Side-chain replacements in a nanobody against a dihydroorotate dehydrogenase subunit

The target is the FAD-binding FR-type domain of the electron transfer subunit of probable dihydroorotate dehydrogenase B (NAD(+)) from Methanocaldococcus jannaschii.

Target sequence: EKPVICRIKEIIEESPTVKTFVVDKDFDFKPGQFAMLWLPGVDEKPFGFSSKNSFSVARVGEFTKKMHELKEGDIIGVRGPYGTYFEP

Starting nanobody, numbered sequentially along the chain: DVQLVESGGGVVQPGGSLRLSCVASGYTSGIVMMGWYRQAPGKEREKVAHIIGRVDIEYADSAKGRFTISRDESKNTVYLQMNSLRPEDTAAYYCRAQKLESDSSYWGQGTLVTVSS

Modelled complex:
Amino acid sequence: EKPVICRIKEIIEESPTVKTFVVDKDFDFKPGQFAMLWLPGVDEKPFGFSSKNSFSVARVGEFTKKMHELKEGDIIGVRGPYGTYFEP
Amino acid sequence: DVQLVESGGGVVQPGGSLRLSCVASGYTSGIVMMGWYRQAPGKEREKVAHIIGRVDIEYADSAKGRFTISRDESKNTVYLQMNSLRPEDTAAYYCRAQKLESDSSYWGQGTLVTVSS
């Protein structure tokens, strides 16, 4: 219910518009699961796992733009893993 | 894209019950979370109850034991059964939906709940 507080260890620039954020905690997820990523003071949004400790984020709006402004050492919250779509 | 319509609000006495409904329409594929927030006068909007990833249910501490969130997949509808209502539950109640990896959140226009003697 409460997010796990994670520190960003590494940011990989996959493309001009996509970054992968590697965090300092592992999550035991199954394929198709997602997490809620929380930016303190901003919002939380659902993103799929790229690995047990990473998330790939495309910059497409206000929340993801703020995600792309993060640096190594910054803090985010992670809740999950959670299941899948309401309507497959 | 997605339209959310809340209903079921009203005026009730302390200890009463209400059932809120939120019907989702439009392009609803991709939704991974639906839930309820509320905003009392002069306060920030706060989480009440969420269904996340089809089966996971989460409640705010203020709602535990009194409110029940549920979903009717056949009608694309999420409900909030509110029991043992208190004056502190007076607020506008908003339905929210989120799609996976979408930067947008979808909000309903709200339904007013007033608990007063």

All structures and changes in binding described here are computed, and none has been checked by experiment.

1. The first variant replaces D with L at position 103 of the binder, in CDR3. D103 lies against target residues V60, G61, F63 and T64, and hydrogen-bonds to the backbone from G61 to T64 and to the T64 side chain. The variant ranks lower than the starting design, which remains the parent. No reliable binding arrangement emerges. Target E62 to T64 begin a helix, whose exposed backbone NH groups probably favor a carboxylate over leucine's hydrocarbon.

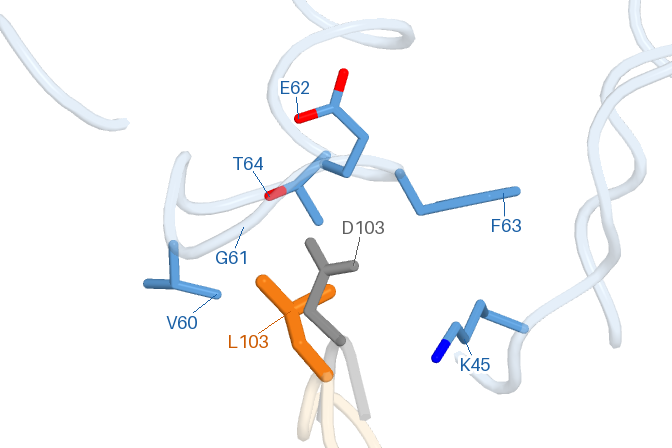
D to L at position 103 near target G61 to T64, with the old side chain gray, the new one orange and target residues blue. Dashes in these pictures mark polar contacts in a single prediction; the text counts only contacts that most of the models share.

2. Also in CDR3, L becomes V at position 100. The leucine rests among target F34, P46, F47 and Y85. This variant is a poorer predicted binder, and its placement on the target is uncertain. Valine is shorter and branches nearer the backbone, so it may fail to fill this hydrophobic patch.

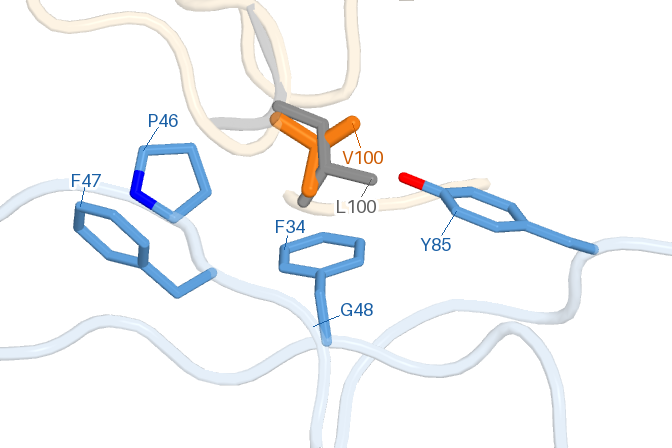
L to V at position 100, with target F34, P46, F47 and Y85.

3. Two CDR2 replacements come together, I to V at position 52 and R to K at position 54. I52 contacts target F34 and Y82, while R54 only grazes T84 to F86 and P88. The pair comes out behind in the prediction, without a dependable model of the complex. Reduced contact with the aromatic rings at position 52 is a plausible cause, but the two effects cannot be separated.

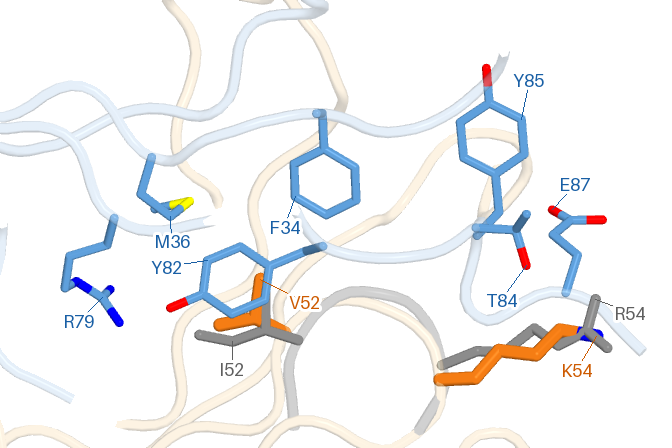
I to V at position 52 and R to K at position 54, with target F34, Y82, T84 and Y85.

4. The next replacement is D to N at position 103, where the aspartate binds the start of the target helix. The modelled interaction gets weaker. N103 hydrogen-bonds to the backbone of target E62 and F63 but loses the bonds to G61 and T64. Elsewhere, binder T28 and I31 part from target E87 and F86. Since asparagine is nearly the same shape, the result suggests that the site needs the carboxylate itself.

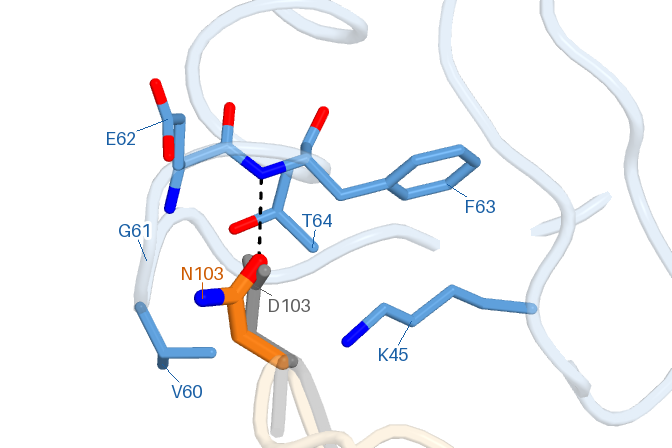
D to N at position 103, beside target V60 to T64.

5. In CDR2, H is replaced by E at position 50. The histidine makes only marginal contact with target E44. This replacement is predicted to stabilize the complex, and the variant becomes the parent. E50 forms a salt bridge with target R79. The gain probably comes from putting a little-used position to work opposite a positive charge, one that also lies near the binder's own K47.

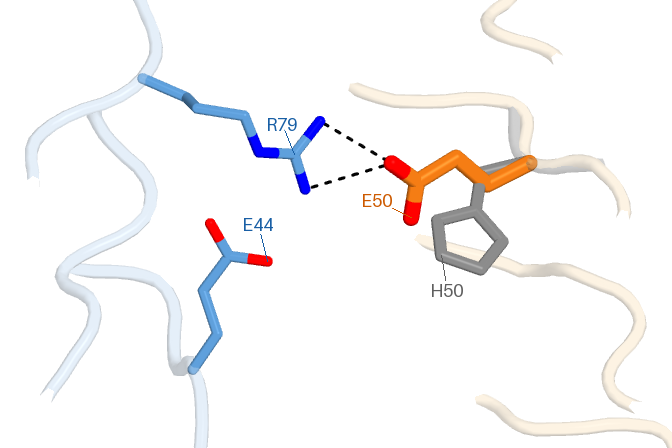
H to E at position 50, with target E44 and R79.

6. In CDR1, M becomes Y at position 33, where the methionine just brushes target F86. The variant ranks higher and is the new parent, carrying Y33 and E50. The tyrosine lies against target M36. Binder I52 now reaches M36 too, and G53 gains a backbone hydrogen bond with target T84, although R54 loses contact with Y85. The ring appears to extend the nonpolar interface and may help seat CDR2.

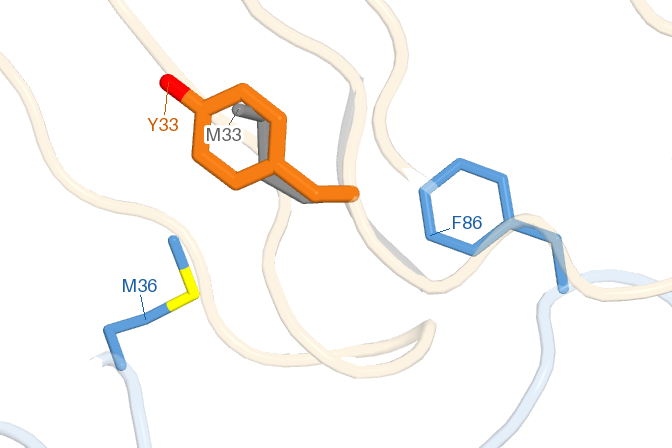
M to Y at position 33, with target M36 and F86.

7. This variant changes Q to L at position 98 and E to N at position 101, both in CDR3. Q98 touches target P46 and hydrogen-bonds to the E44 backbone. E101 contacts target F47 and bonds to the backbone of P46 and G48. The result is a better predicted binder, and both replacements join the parent. L98 gives up the hydrogen bond and lies against K45 and P46, while N101 preserves the glutamate's contacts. Added nonpolar contact or removal of a charge could explain the gain. Binder T28 and I31 lose their contacts with target E87 and F86, which therefore seem dispensable.

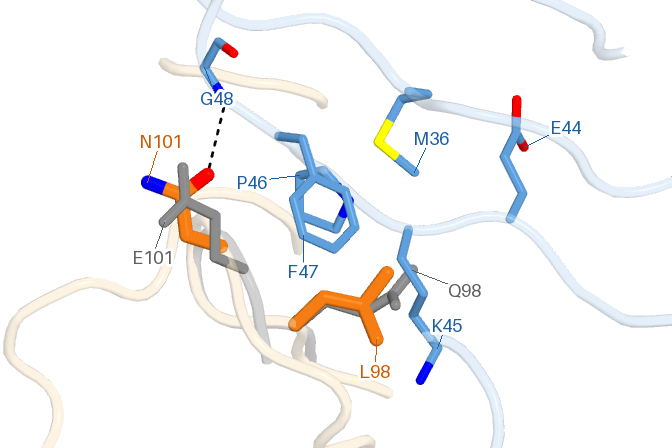
Q to L at position 98 and E to N at position 101, along target E44 to G48.

8. Next, E is changed to R at position 50, where the glutamate pairs with target R79. The variant falls far behind the parent in the prediction. R50 finds a salt bridge with target E44, and binder E58 picks up R79 and Y82, but the new arginine sits close to R79. Repulsion between them, along with the lost glutamate pairing, probably outweighs these gains.

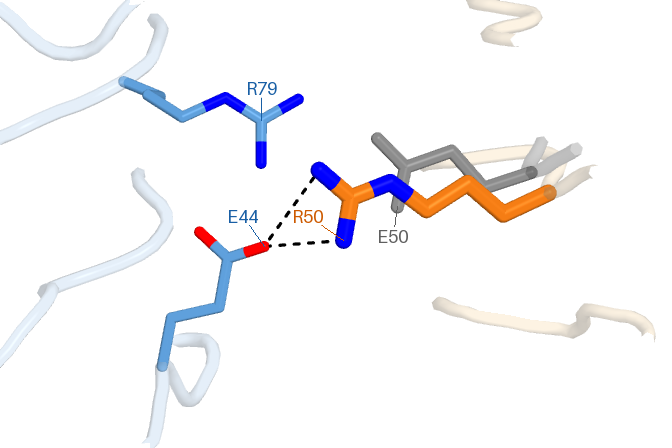
E to R at position 50, with target E44 and R79.

9. In CDR2, E becomes M at position 58. In this parent the glutamate touches target E1 and hydrogen-bonds to its backbone. The variant ranks about level, so the parent is kept. M58 trades the hydrogen bond for contact with target Y82 and still touches E1. A charge seems unnecessary here, perhaps because binder E50 already pairs with R79.

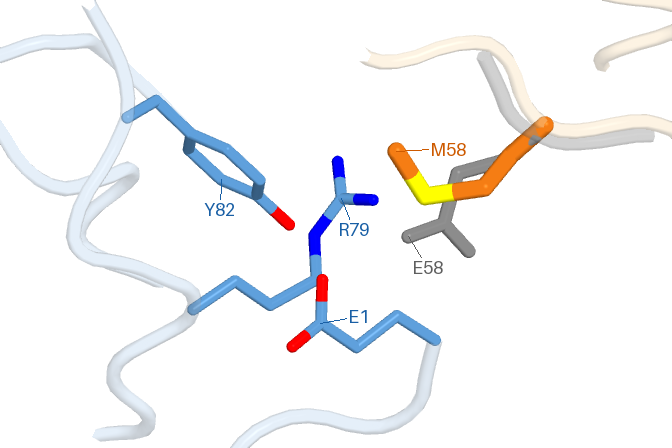
E to M at position 58, with target E1, R79 and Y82.

10. The replacement here is D to Y at position 103. The parent's aspartate hydrogen-bonds to target G61, F63 and T64, and through its own backbone to K45. The modelled interaction becomes much weaker. Y103 retains only the K45 bond and contact with V60. The bulky ring is probably unable to enter the space at the helix end or replace the carboxylate's bonds.

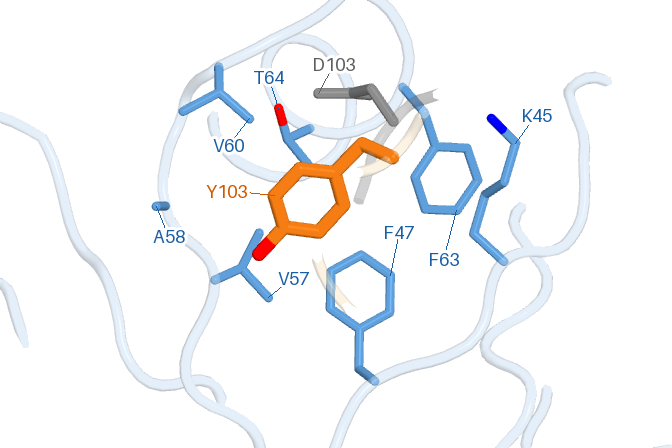
D to Y at position 103, with target K45, V60, F63 and T64.

11. This variant combines Y to W at position 33 with I to Y at position 52. Both original residues touch target M36, and I52 also meets F34 and Y82. The combination is a much poorer predicted binder. W33 still contacts M36. Y52 keeps Y82 and hydrogen-bonds to target R79, which also gains a salt bridge with binder E58, but the tyrosine leaves F34 and M36. Two enlarged side chains may crowd this patch, though neither can be blamed individually.

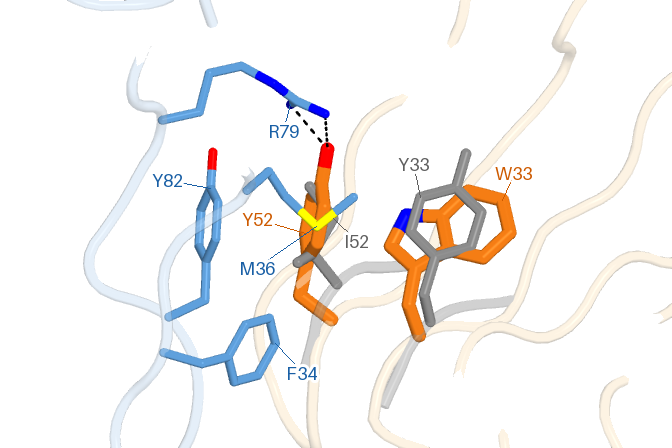
Y to W at position 33 and I to Y at position 52, with target F34, M36, R79 and Y82.

12. In CDR2, D is replaced by N at position 56, which rests against target Y82. Predicted binding is essentially unchanged, and the parent stays. N56 makes the same contact, suggesting that it does not depend on charge.

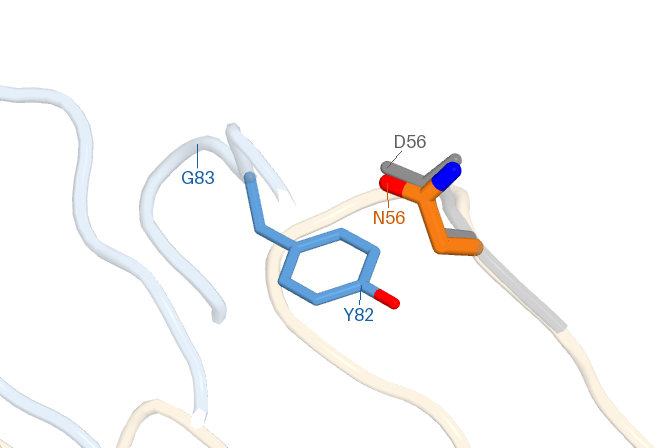
D to N at position 56, beside target Y82 and G83.

13. The next variant has D to R at position 103, replacing the side chain bonded to target G61, F63 and T64. It is predicted to destabilize the complex severely. R103 makes only glancing contact with V60, and binder N101 loses its bond to the target's G48 backbone. A long, positive side chain is a poor match for the partial positive charge at the start of a helix, and the disturbance appears to spread along CDR3.

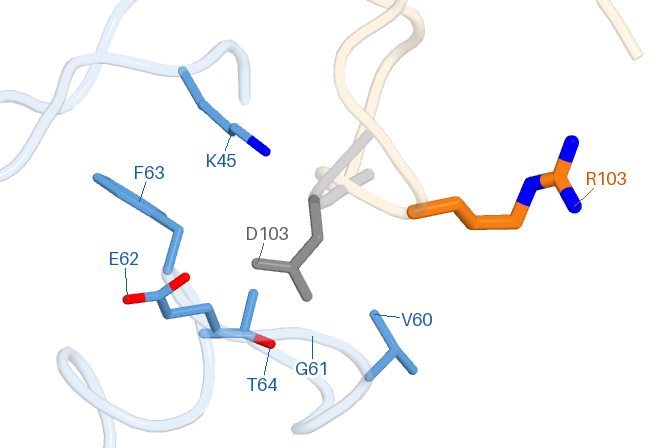
D to R at position 103, with target K45 and V60 to T64.

14. In CDR2, R becomes Y at position 54, where the arginine only skims target T84. The variant ranks about the same as the parent and is not adopted. Y54 finds no persistent partner, so this side chain probably contributes little to the interface.

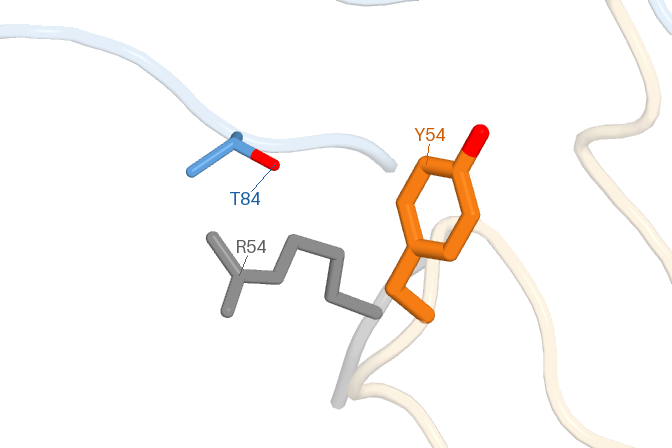
R to Y at position 54, near target T84.

15. Here I to Y at position 52 is paired with D to E at position 56. I52 touches target F34, M36 and Y82, and D56 touches Y82. The variant ranks far lower. Y52 keeps the isoleucine's partners and hydrogen-bonds to target R79, E56 bonds to the G83 backbone, and binder E58 engages R79 and Y82. However, binder Y33, L100 and D103 lose contact with target M36, P46 and V60, respectively. The new contacts may come at the cost of shifting the whole binder. Y52 is a suspect, being shared with variant 11, but it is never tested alone.

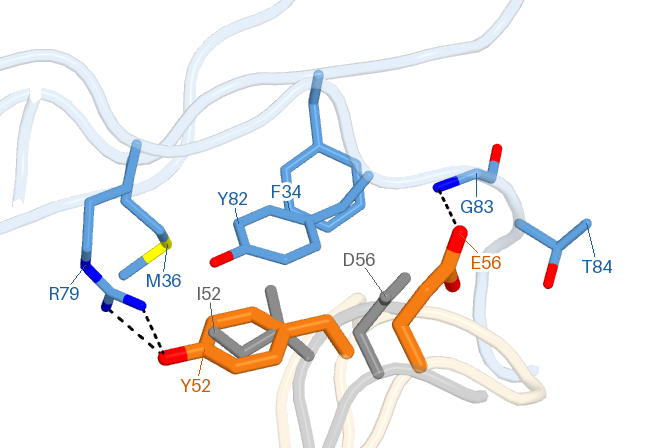
I to Y at position 52 and D to E at position 56, with target F34, M36, R79, Y82 and G83.

16. This variant carries E to D at position 58 and S to E at position 102. E58 contacts target E1, while S102, in CDR3, lies at the fringe of K45, P46 and F47. The prediction shows no clear difference, and the parent is retained. D58 keeps the hydrogen bond to the E1 backbone, E102 remains peripheral, and binder R54 gains contact with target P88. Both positions appear tolerant.

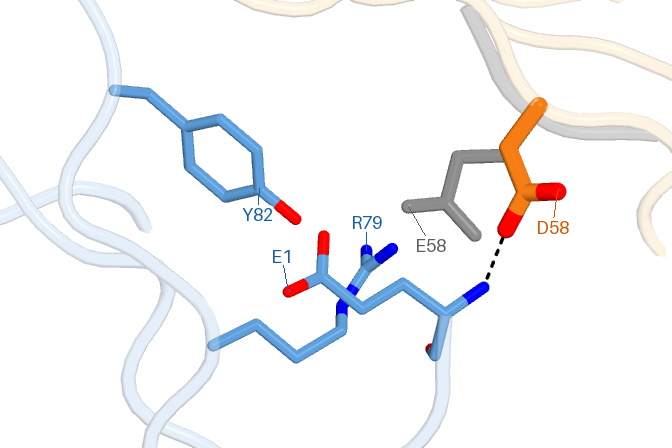
E to D at position 58, with target E1, R79 and Y82.

17. The replacements D to W at position 56 and D to Y at position 103 are made together. D56 lies against target Y82, and D103 binds the helix end. The variant comes out far behind in the prediction. W56 touches Y82 and G83, while Y103 holds only V60 and forms no hydrogen bonds to the target. Y103 alone causes a large drop in variant 10, so it could account for this one, leaving the effect of W56 unknown.

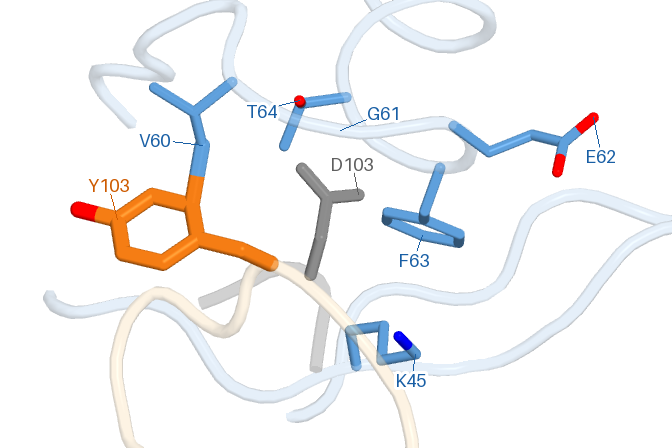
D to Y at position 103, with target K45 and V60 to T64.

18. In CDR2, G becomes S at position 53, where the glycine makes slight contact with target F34 and G83. The modelled interaction is about as strong as before, and the parent stands. S53 touches F34 and Y82 and hydrogen-bonds to the G83 backbone, but binder I52 loses contact with target M36. The gains and the loss may cancel.

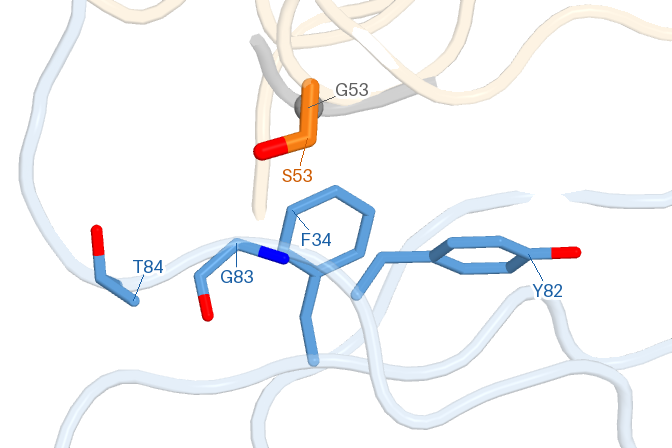
G to S at position 53, with target F34, Y82, G83 and T84.

The best design overall is variant 7, which carries M to Y at position 33, H to E at position 50, Q to L at position 98 and E to N at position 101. It ranks far higher than the starting nanobody, and its interface is predicted with confidence.

Final sequence: DVQLVESGGGVVQPGGSLRLSCVASGYTSGIVYMGWYRQAPGKEREKVAEIIGRVDIEYADSAKGRFTISRDESKNTVYLQMNSLRPEDTAAYYCRALKLNSDSSYWGQGTLVTVSS

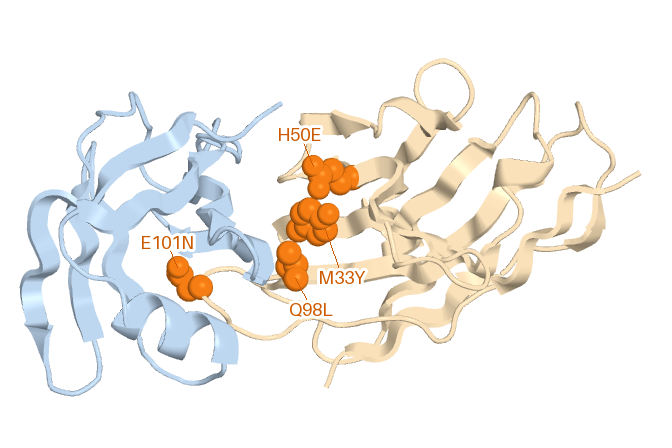
The final complex, with the target pale blue, the binder pale orange and side chains that differ from the start as orange spheres.

For this target, the predictions favor a binder with aspartate at position 103, facing the start of the helix at target G61 to T64. Leucine, asparagine, tyrosine and arginine all fare worse there. They also favor glutamate at position 50, opposite target R79, where a positive side chain is best avoided.

The nonpolar surface formed by target F34, M36, P46, F47 and Y82 is best served in these models by tyrosine at binder position 33, isoleucine at 52 and leucine at 100. Shortening L100 is unfavorable, as is every paired replacement that shrinks or enlarges I52. Leucine at 98 and asparagine at 101 are favored as a pair along target K45 to G48. Binder K47 and R96 keep salt bridges to target E44 and D43, although their importance is untested. Positions 53, 54, 56, 58 and 102 accept some variation without predicted gain, and extra contacts at these edges are unlikely to repay a disturbance of the central fit.